# Mutations in a minibinder against an Acidobacteriota SUI1 domain-containing protein

The target was a SUI1 domain-containing protein from Acidobacteriota.

Target sequence: MHARDNSRTVYSTAAGRTCPRCGWPARDCKCSSPAEDAVPARPVAKLRIEKKARGGKAVTVVDGLPRNSAFLRELSQELKRACGTGGSVFETGVEVQGDMRERVRAILLEKGFIVKGG

Starting binder sequence: SEEELKKAMKENINYLLMIVGDDEELMKKYRKKMKKVYKEFLKLSLKKQKKVIKILDKFFDKEEKKIWKKYKDPEKRGEKAVALMKKYLKKVQ

Predicted structure:
């Protein structure tokens, strides 16, 4: 079945669009797996807090990181464990539940990151 | 205000699901279960919906942290997260 989503130019609007690099649907595309960012010796991290829900529900966001899934997952696991909270990974960063800016900053500095914001 | 309650419930569900972690299959499983919880929330009267949100505002953070600390298995965390939301729905019935 070729009935694919709209194979248009804008990739950010739908997961069903075709990859402009290899021509496969985005879900079947393997280009992003081998084309991950290199991780620099001293990554830059942009630290901030965001409100996600009412009742004081906030997340500490570490953004601006390399688009490297193994790196992001390892950092996420370490931050969640150190902060004692849940969290998630997104394309350029990680987030943990709560206002953990002080603790996250300390961990990132210990690991040699250049930390901005927060 | 009815739209605000719907938004608040979705936000609480999404925030709680962060304790499940980053496993795509588990997250898909527990998002599906939470959609059923959300449908049950929509069946409540407006007054009962408001009560659920007030309970979430007051007690949710403590109960969520208890789940995170007590259960290290992501699948167990997901089951307990769904159970917590169902408990809050029952409290207003």

All structures and outcomes here came from computational prediction rather than from laboratory measurement.

## E11L

The binder mutation E11L scored below the starting design, which remained the incumbent. E11, in the first helix, had rested against target A53, whereas the leucine variant could not be placed reliably on the target. Glutamate may suit the basic neighbours of A53, K52 and R54, although it formed no salt bridge with them.

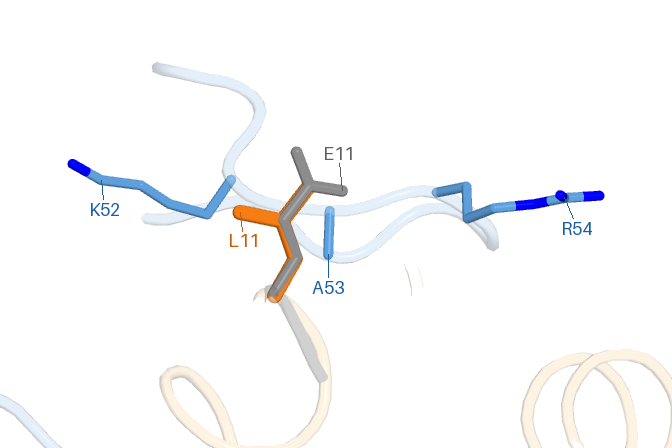
E11L overlaid on the earlier pose near target K52, A53 and R54, with the old side chain gray, the new one orange and target residues blue. Throughout, dashed lines are the polar contacts of just the one model drawn; the text counts only contacts that most of the models share.

## I19Y

I19Y underperformed the incumbent in silico and was discarded. Binder I19, also in the first helix, had only grazed target G86 and Q97. The variant had no dependable binding geometry, perhaps because there was too little room for an aromatic ring.

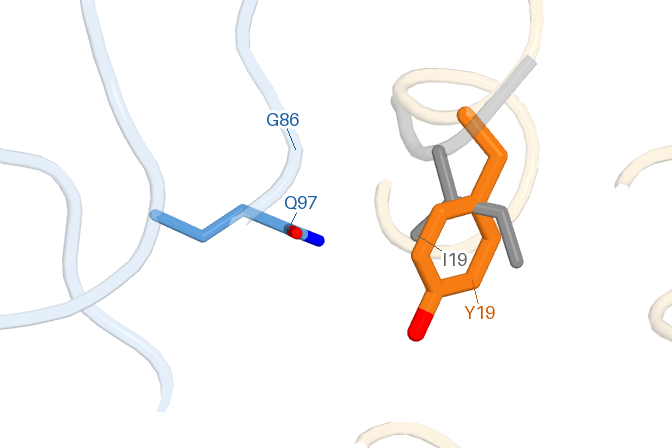
I19Y superimposed on the earlier pose, beside target G86 and Q97.

## D22L

D22L was predicted to impair binding and was not kept. From the loop after the first helix, binder D22 had formed a salt bridge with target K80, packed against S88 and V89, and hydrogen-bonded to the V89 backbone. Leucine has no polar side-chain atoms, which may explain why its placement was uncertain.

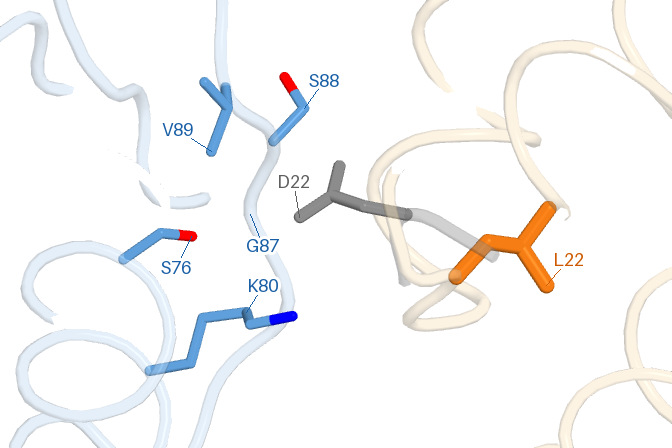
D22L with target S76, K80, S88 and V89.

## Y15N and W68L

Together, Y15N and W68L scored far below the incumbent and were dropped. Binder Y15, in the first helix, had lain against target K52, K57 and Q97, hydrogen-bonding to the backbones of A58 and G98 and, through its own backbone, to Q97. Binder W68, in the third helix, had covered target K80 and G84 to G86. Removing both rings probably sacrificed much buried surface, and no credible complex emerged.

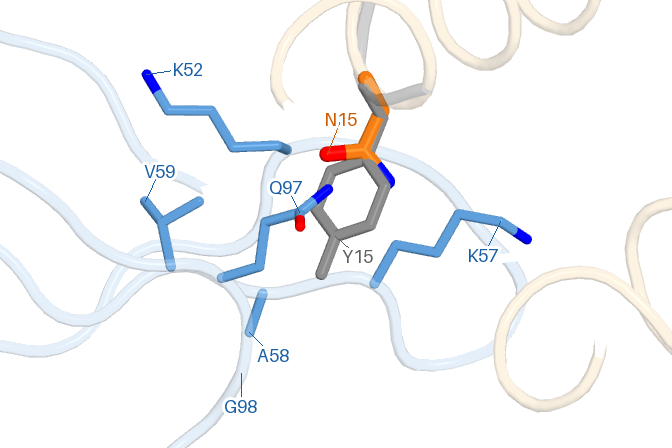
Y15N overlaid on the earlier pose, among target K52, K57, A58, Q97 and G98.

## Y15T, D22E, I53M and F60L

This variant also underperformed by a wide margin and was rejected. It removed the binder's Y15 ring, lengthened the acid at position 22, and altered third-helix residues I53 and F60, which had packed on target R54 and K57, respectively. Its pose was unresolved, and no single mutation could be blamed.

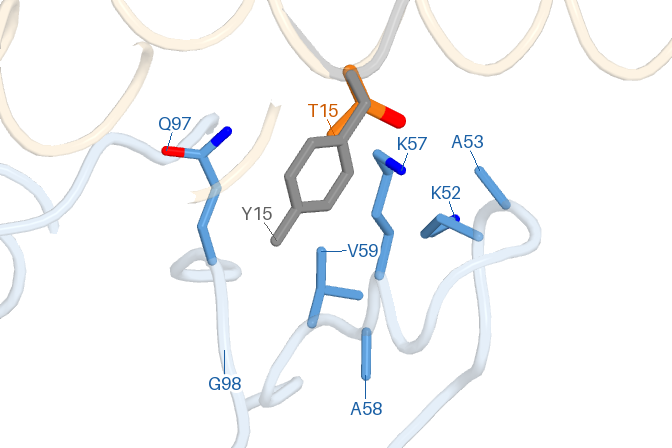
Y15T superimposed on the earlier pose, near target K52, K57, A58 and Q97.

## D57E

D57E scored below the incumbent and was set aside. Binder D57, in the third helix, had packed against target R54 and formed a salt bridge with it. Glutamate preserved the charge but gave no reliable pose, suggesting that the reach of the side chain mattered.

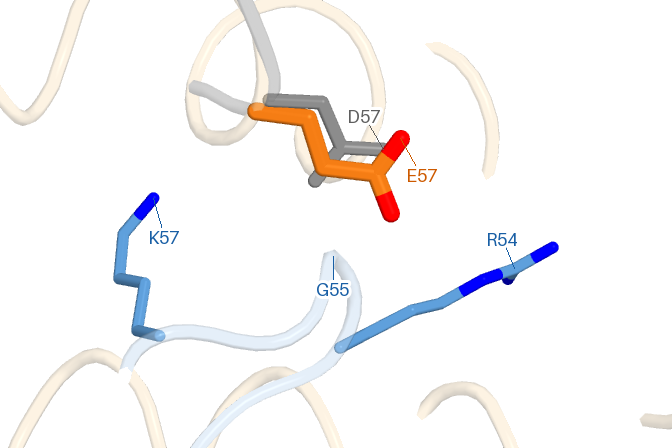
D57E beside target R54, G55 and K57.

## D57S

D57S was likewise predicted to impair binding, leaving the starting design in place. Serine is short and polar but cannot form a salt bridge with target R54, and the complex was again uncertain. The two mutations together implied that this site favored both the charge and the length of aspartate.

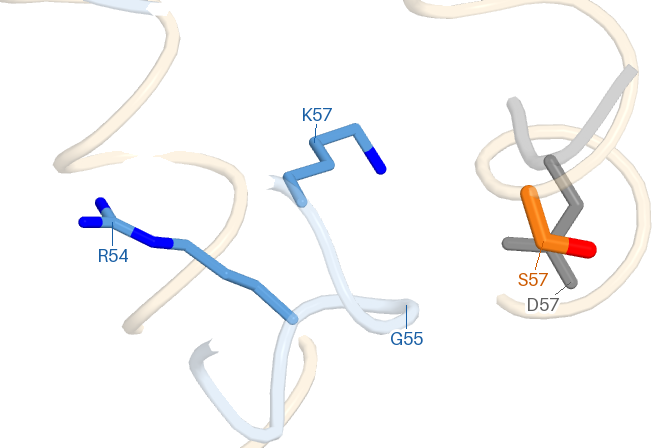
D57S beside target R54, G55 and K57.

## Y15W, M18N, G21D and W68Y

These mutations underperformed in silico and were not retained. Binder M18, in the first helix, had packed against target V59, G87, E95 and Q97, while loop residue G21 lay at the fringe of target K80 and G87. Binder positions 15 and 68 stayed aromatic, yet no convincing pose resulted. Making position 18 polar was one plausible cause, but it was not tested alone.

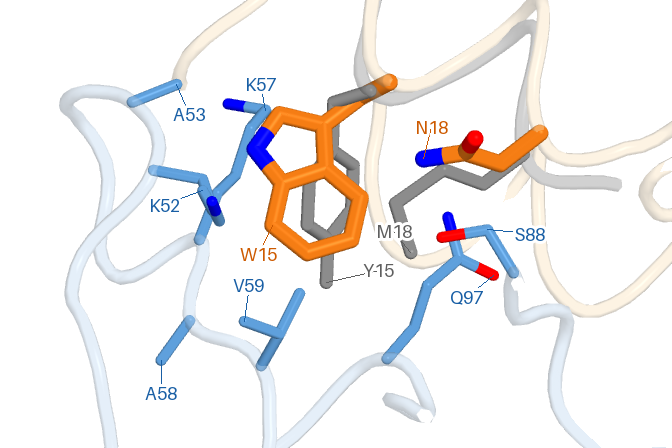
Y15W and M18N overlaid on the earlier pose, with target K52, K57, V59, S88 and Q97.

## M18L and E64R

The M18L and E64R variant scored above the starting design and became the incumbent. Binder L18 kept the main-chain hydrogen bond that methionine had made with target G87, and still packed on G87 and Q97, though no longer on V59 or E95. In the third helix, E64 had hydrogen-bonded to target Q97; arginine instead lay against Q97 and bonded to T85. Binder Y15 also gained packing on target A58. The less flexible leucine or the longer reach of arginine could have supplied the benefit.

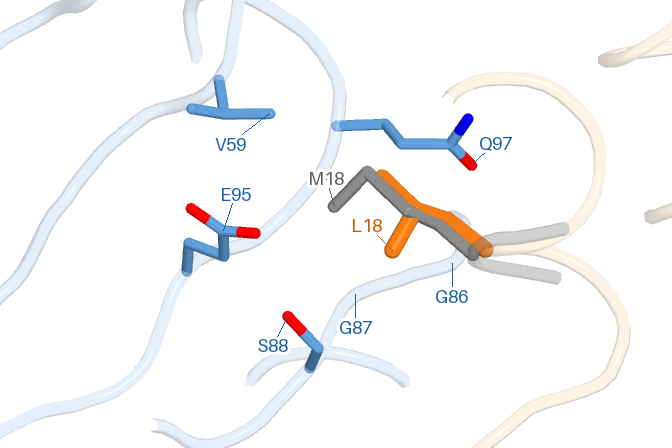
M18L among target V59, G87, E95 and Q97.

## L56N, F60L, R64S and W68F

These third-helix mutations were jointly predicted to improve binding, and all were carried forward. Binder position 56 remained marginal to target K57, L60 packed on K57 as phenylalanine had, and binder D61 newly joined it. S64 gave up the hydrogen bond to target T85 and only brushed Q97. F68 still covered target G84 to G86 but lacked tryptophan's contact with K80 and its bond to the G84 backbone.

Binder Y15 also lost its interactions with target A58 and G98. The contacts therefore did not explain the gain, although smaller side chains may have let the helix settle more comfortably.

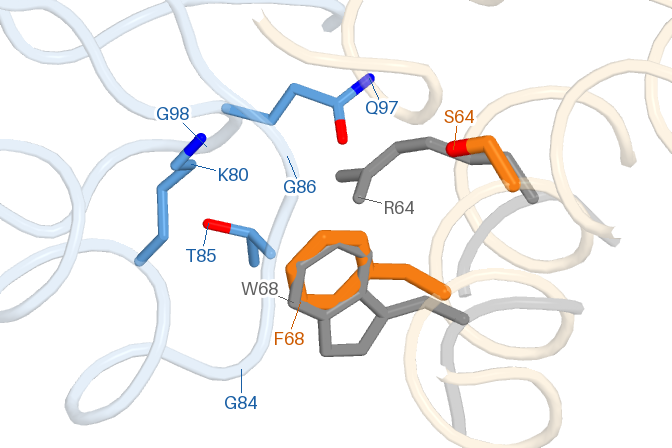
W68F and R64S with target K80, G84, T85, G86 and Q97.

## I19V

I19V outperformed the incumbent in silico and replaced it. Like isoleucine, valine made only glancing contact with target G86 and Q97. Considered alongside the earlier tyrosine, the result suggested that binder position 19 was best kept small, possibly so that its neighbours could approach the target.

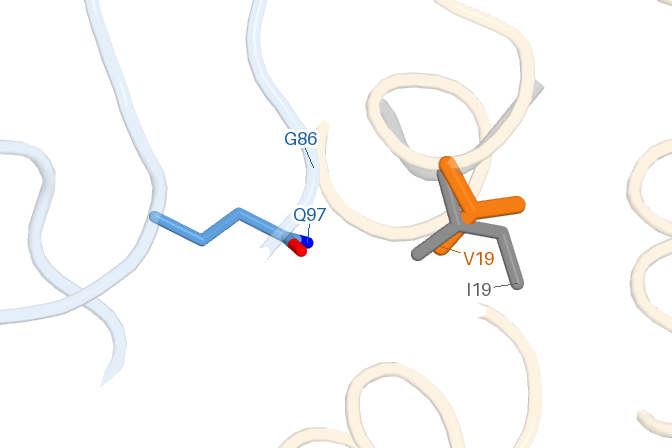
I19V near target G86 and Q97.

## Q49K

Q49K scored far below the incumbent and was discarded. Neither residue at this third-helix position contacted the target consistently, yet binder E11, I53 and L60 lost their packing on target A53, R54 and K57, respectively. The added positive charge may have been unfavorable for approaching this basic stretch, or may have disturbed the binder itself.

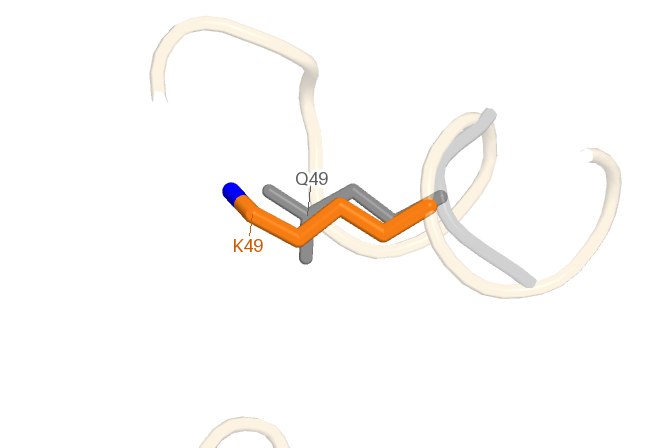
Q49K, with no target residue close enough to be drawn.

## L18G

L18G was predicted to impair binding severely and was rejected. Binder L18 had packed on target G87 and Q97 while bonding to the G87 backbone. Glycine could in principle keep that bond, but it offers no side chain and tends to loosen helices, either of which might account for the lack of a trustworthy pose.

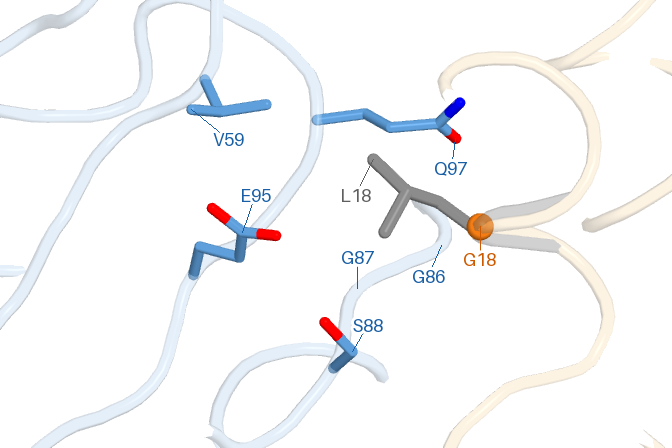
L18G superimposed on the earlier pose, near target V59, G87 and Q97.

## L18V, I53K, D57N and F68N

This combination scored far below the incumbent and was not kept. It shortened binder L18, put a positive charge where I53 had met target R54, and neutralized D57, by then salt-bridged to both target R54 and K57. It also removed the ring that, in the incumbent's model, lay over target K80 and G84 to G86. Any of these could have contributed to the ill-defined complex.

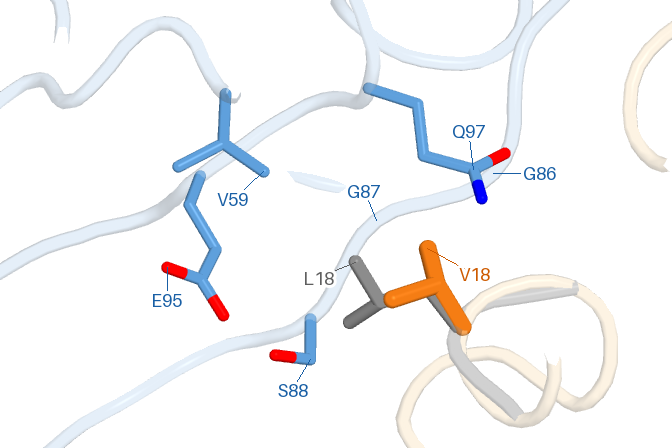
L18V overlaid on the earlier pose, near target V59, G87 and Q97.

## K35G

K35G was predicted to improve binding and gave a new incumbent. Binder position 35, in the second helix, had no consistent target contact before or after, so the interface offered no explanation. Removing a positive charge may have helped against a basic target surface.

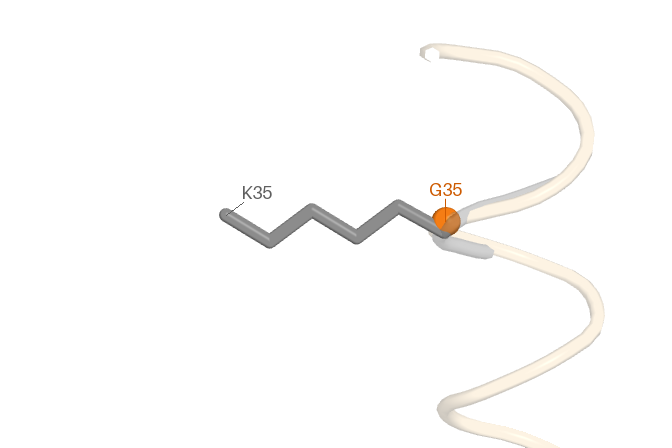
K35G, with no target residue near enough to be shown.

## A8S and D22N

A8S with D22N scored about level with the incumbent, which was retained. Binder position 8, in the first helix, stayed at the edge of target R54. N22 lost the salt bridge to target K80 but preserved the incumbent's hydrogen bonds to S76 and the V89 backbone, along with packing on S88 and V89; its own backbone also bonded to R73. Elsewhere, the binder's N56 backbone bonded to target K57, and I53 left target R54. The charge at position 22 thus appeared dispensable in this setting.

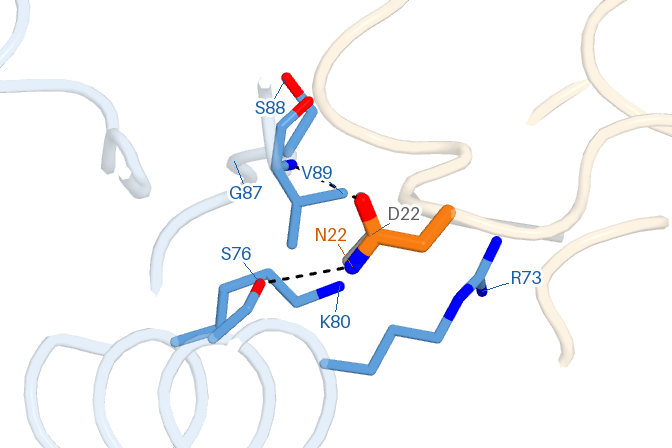
D22N with target R73, S76, K80, S88 and V89.

## Y15F, D22S, E24D and K65Q

This variant greatly underperformed in silico and was dropped. Binder F15 reproduced tyrosine's contacts with target K57, V59 and Q97. S22 still engaged target V89 and gained a backbone bond to R73, but lost S76, K80 and S88. In the second helix, D24 formed a salt bridge with target R73, which E24 had scarcely reached. In the third, Q65 lost lysine's packing on target T85, and binder N12 also lost its hydrogen bond to target K57. The new interactions apparently failed to offset these scattered losses.

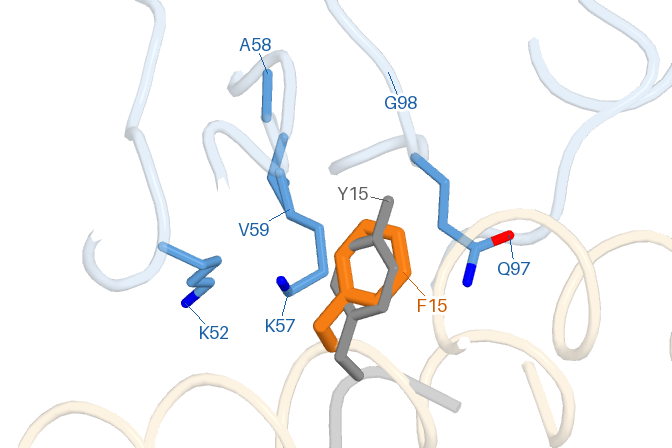
Y15F among target K57, V59 and Q97.

## L18Y, V19I, D22E and F68S

These mutations were predicted to impair binding substantially, and the incumbent stood. Binder Y18 kept its bond to target G87, extended its packing to V59, S88 and E95, and hydrogen-bonded to E95, while binder Y15 lost contact with V59. I19 remained peripheral. E22 held target S76 and K80 but lost S88 and the bond to the V89 backbone, and S68 touched only T85. Richer contacts at position 18 did not rescue the variant, perhaps because of the losses at positions 22 and 68.

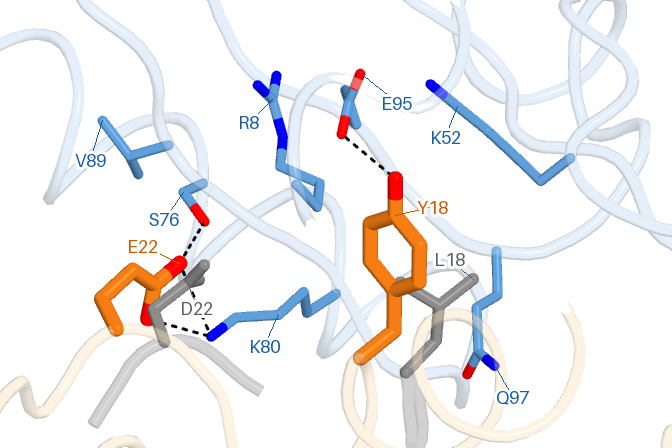
L18Y and D22E with target S76, K80, V89, E95 and Q97.

## The final design and the target's preferences

The best design was the K35G variant, which differed from the start by M18L, I19V, K35G, L56N, F60L, E64S and W68F. It scored far above the starting design, with a confidently predicted interface.

Final binder sequence: SEEELKKAMKENINYLLLVVGDDEELMKKYRKKMGKVYKEFLKLSLKKQKKVIKINDKFLDKESKKIFKKYKDPEKRGEKAVALMKKYLKKVQ

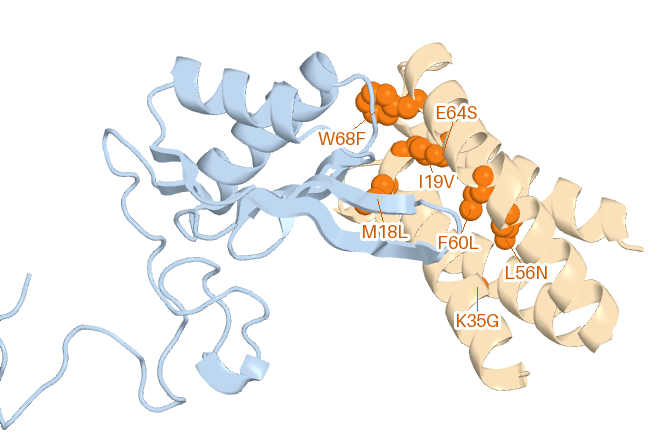
The final complex, with the target pale blue, the binder pale orange and side chains that differ from the start as orange spheres.

The predictions favored a binder with Y15 against target K57, V59 and Q97, leucine at position 18 beside target G87, and an aromatic ring at position 68 over target G84 to G86. Much of this evidence came from combined mutations, so individual contributions remained uncertain. Binder position 22 suited aspartate, or possibly asparagine, able to reach both target S76 and the V89 backbone. The basic stretch from target K52 to K57 was best met by binder E11 and D57, supported by hydrogen bonding from N12 and packing from I53 and L60, while position 19 favored a small valine.

The predictions argued against leucine at binder positions 11 or 22, glycine at 18, a bulky ring at 19, lysine at 49, and lengthening or neutralizing the aspartate at 57.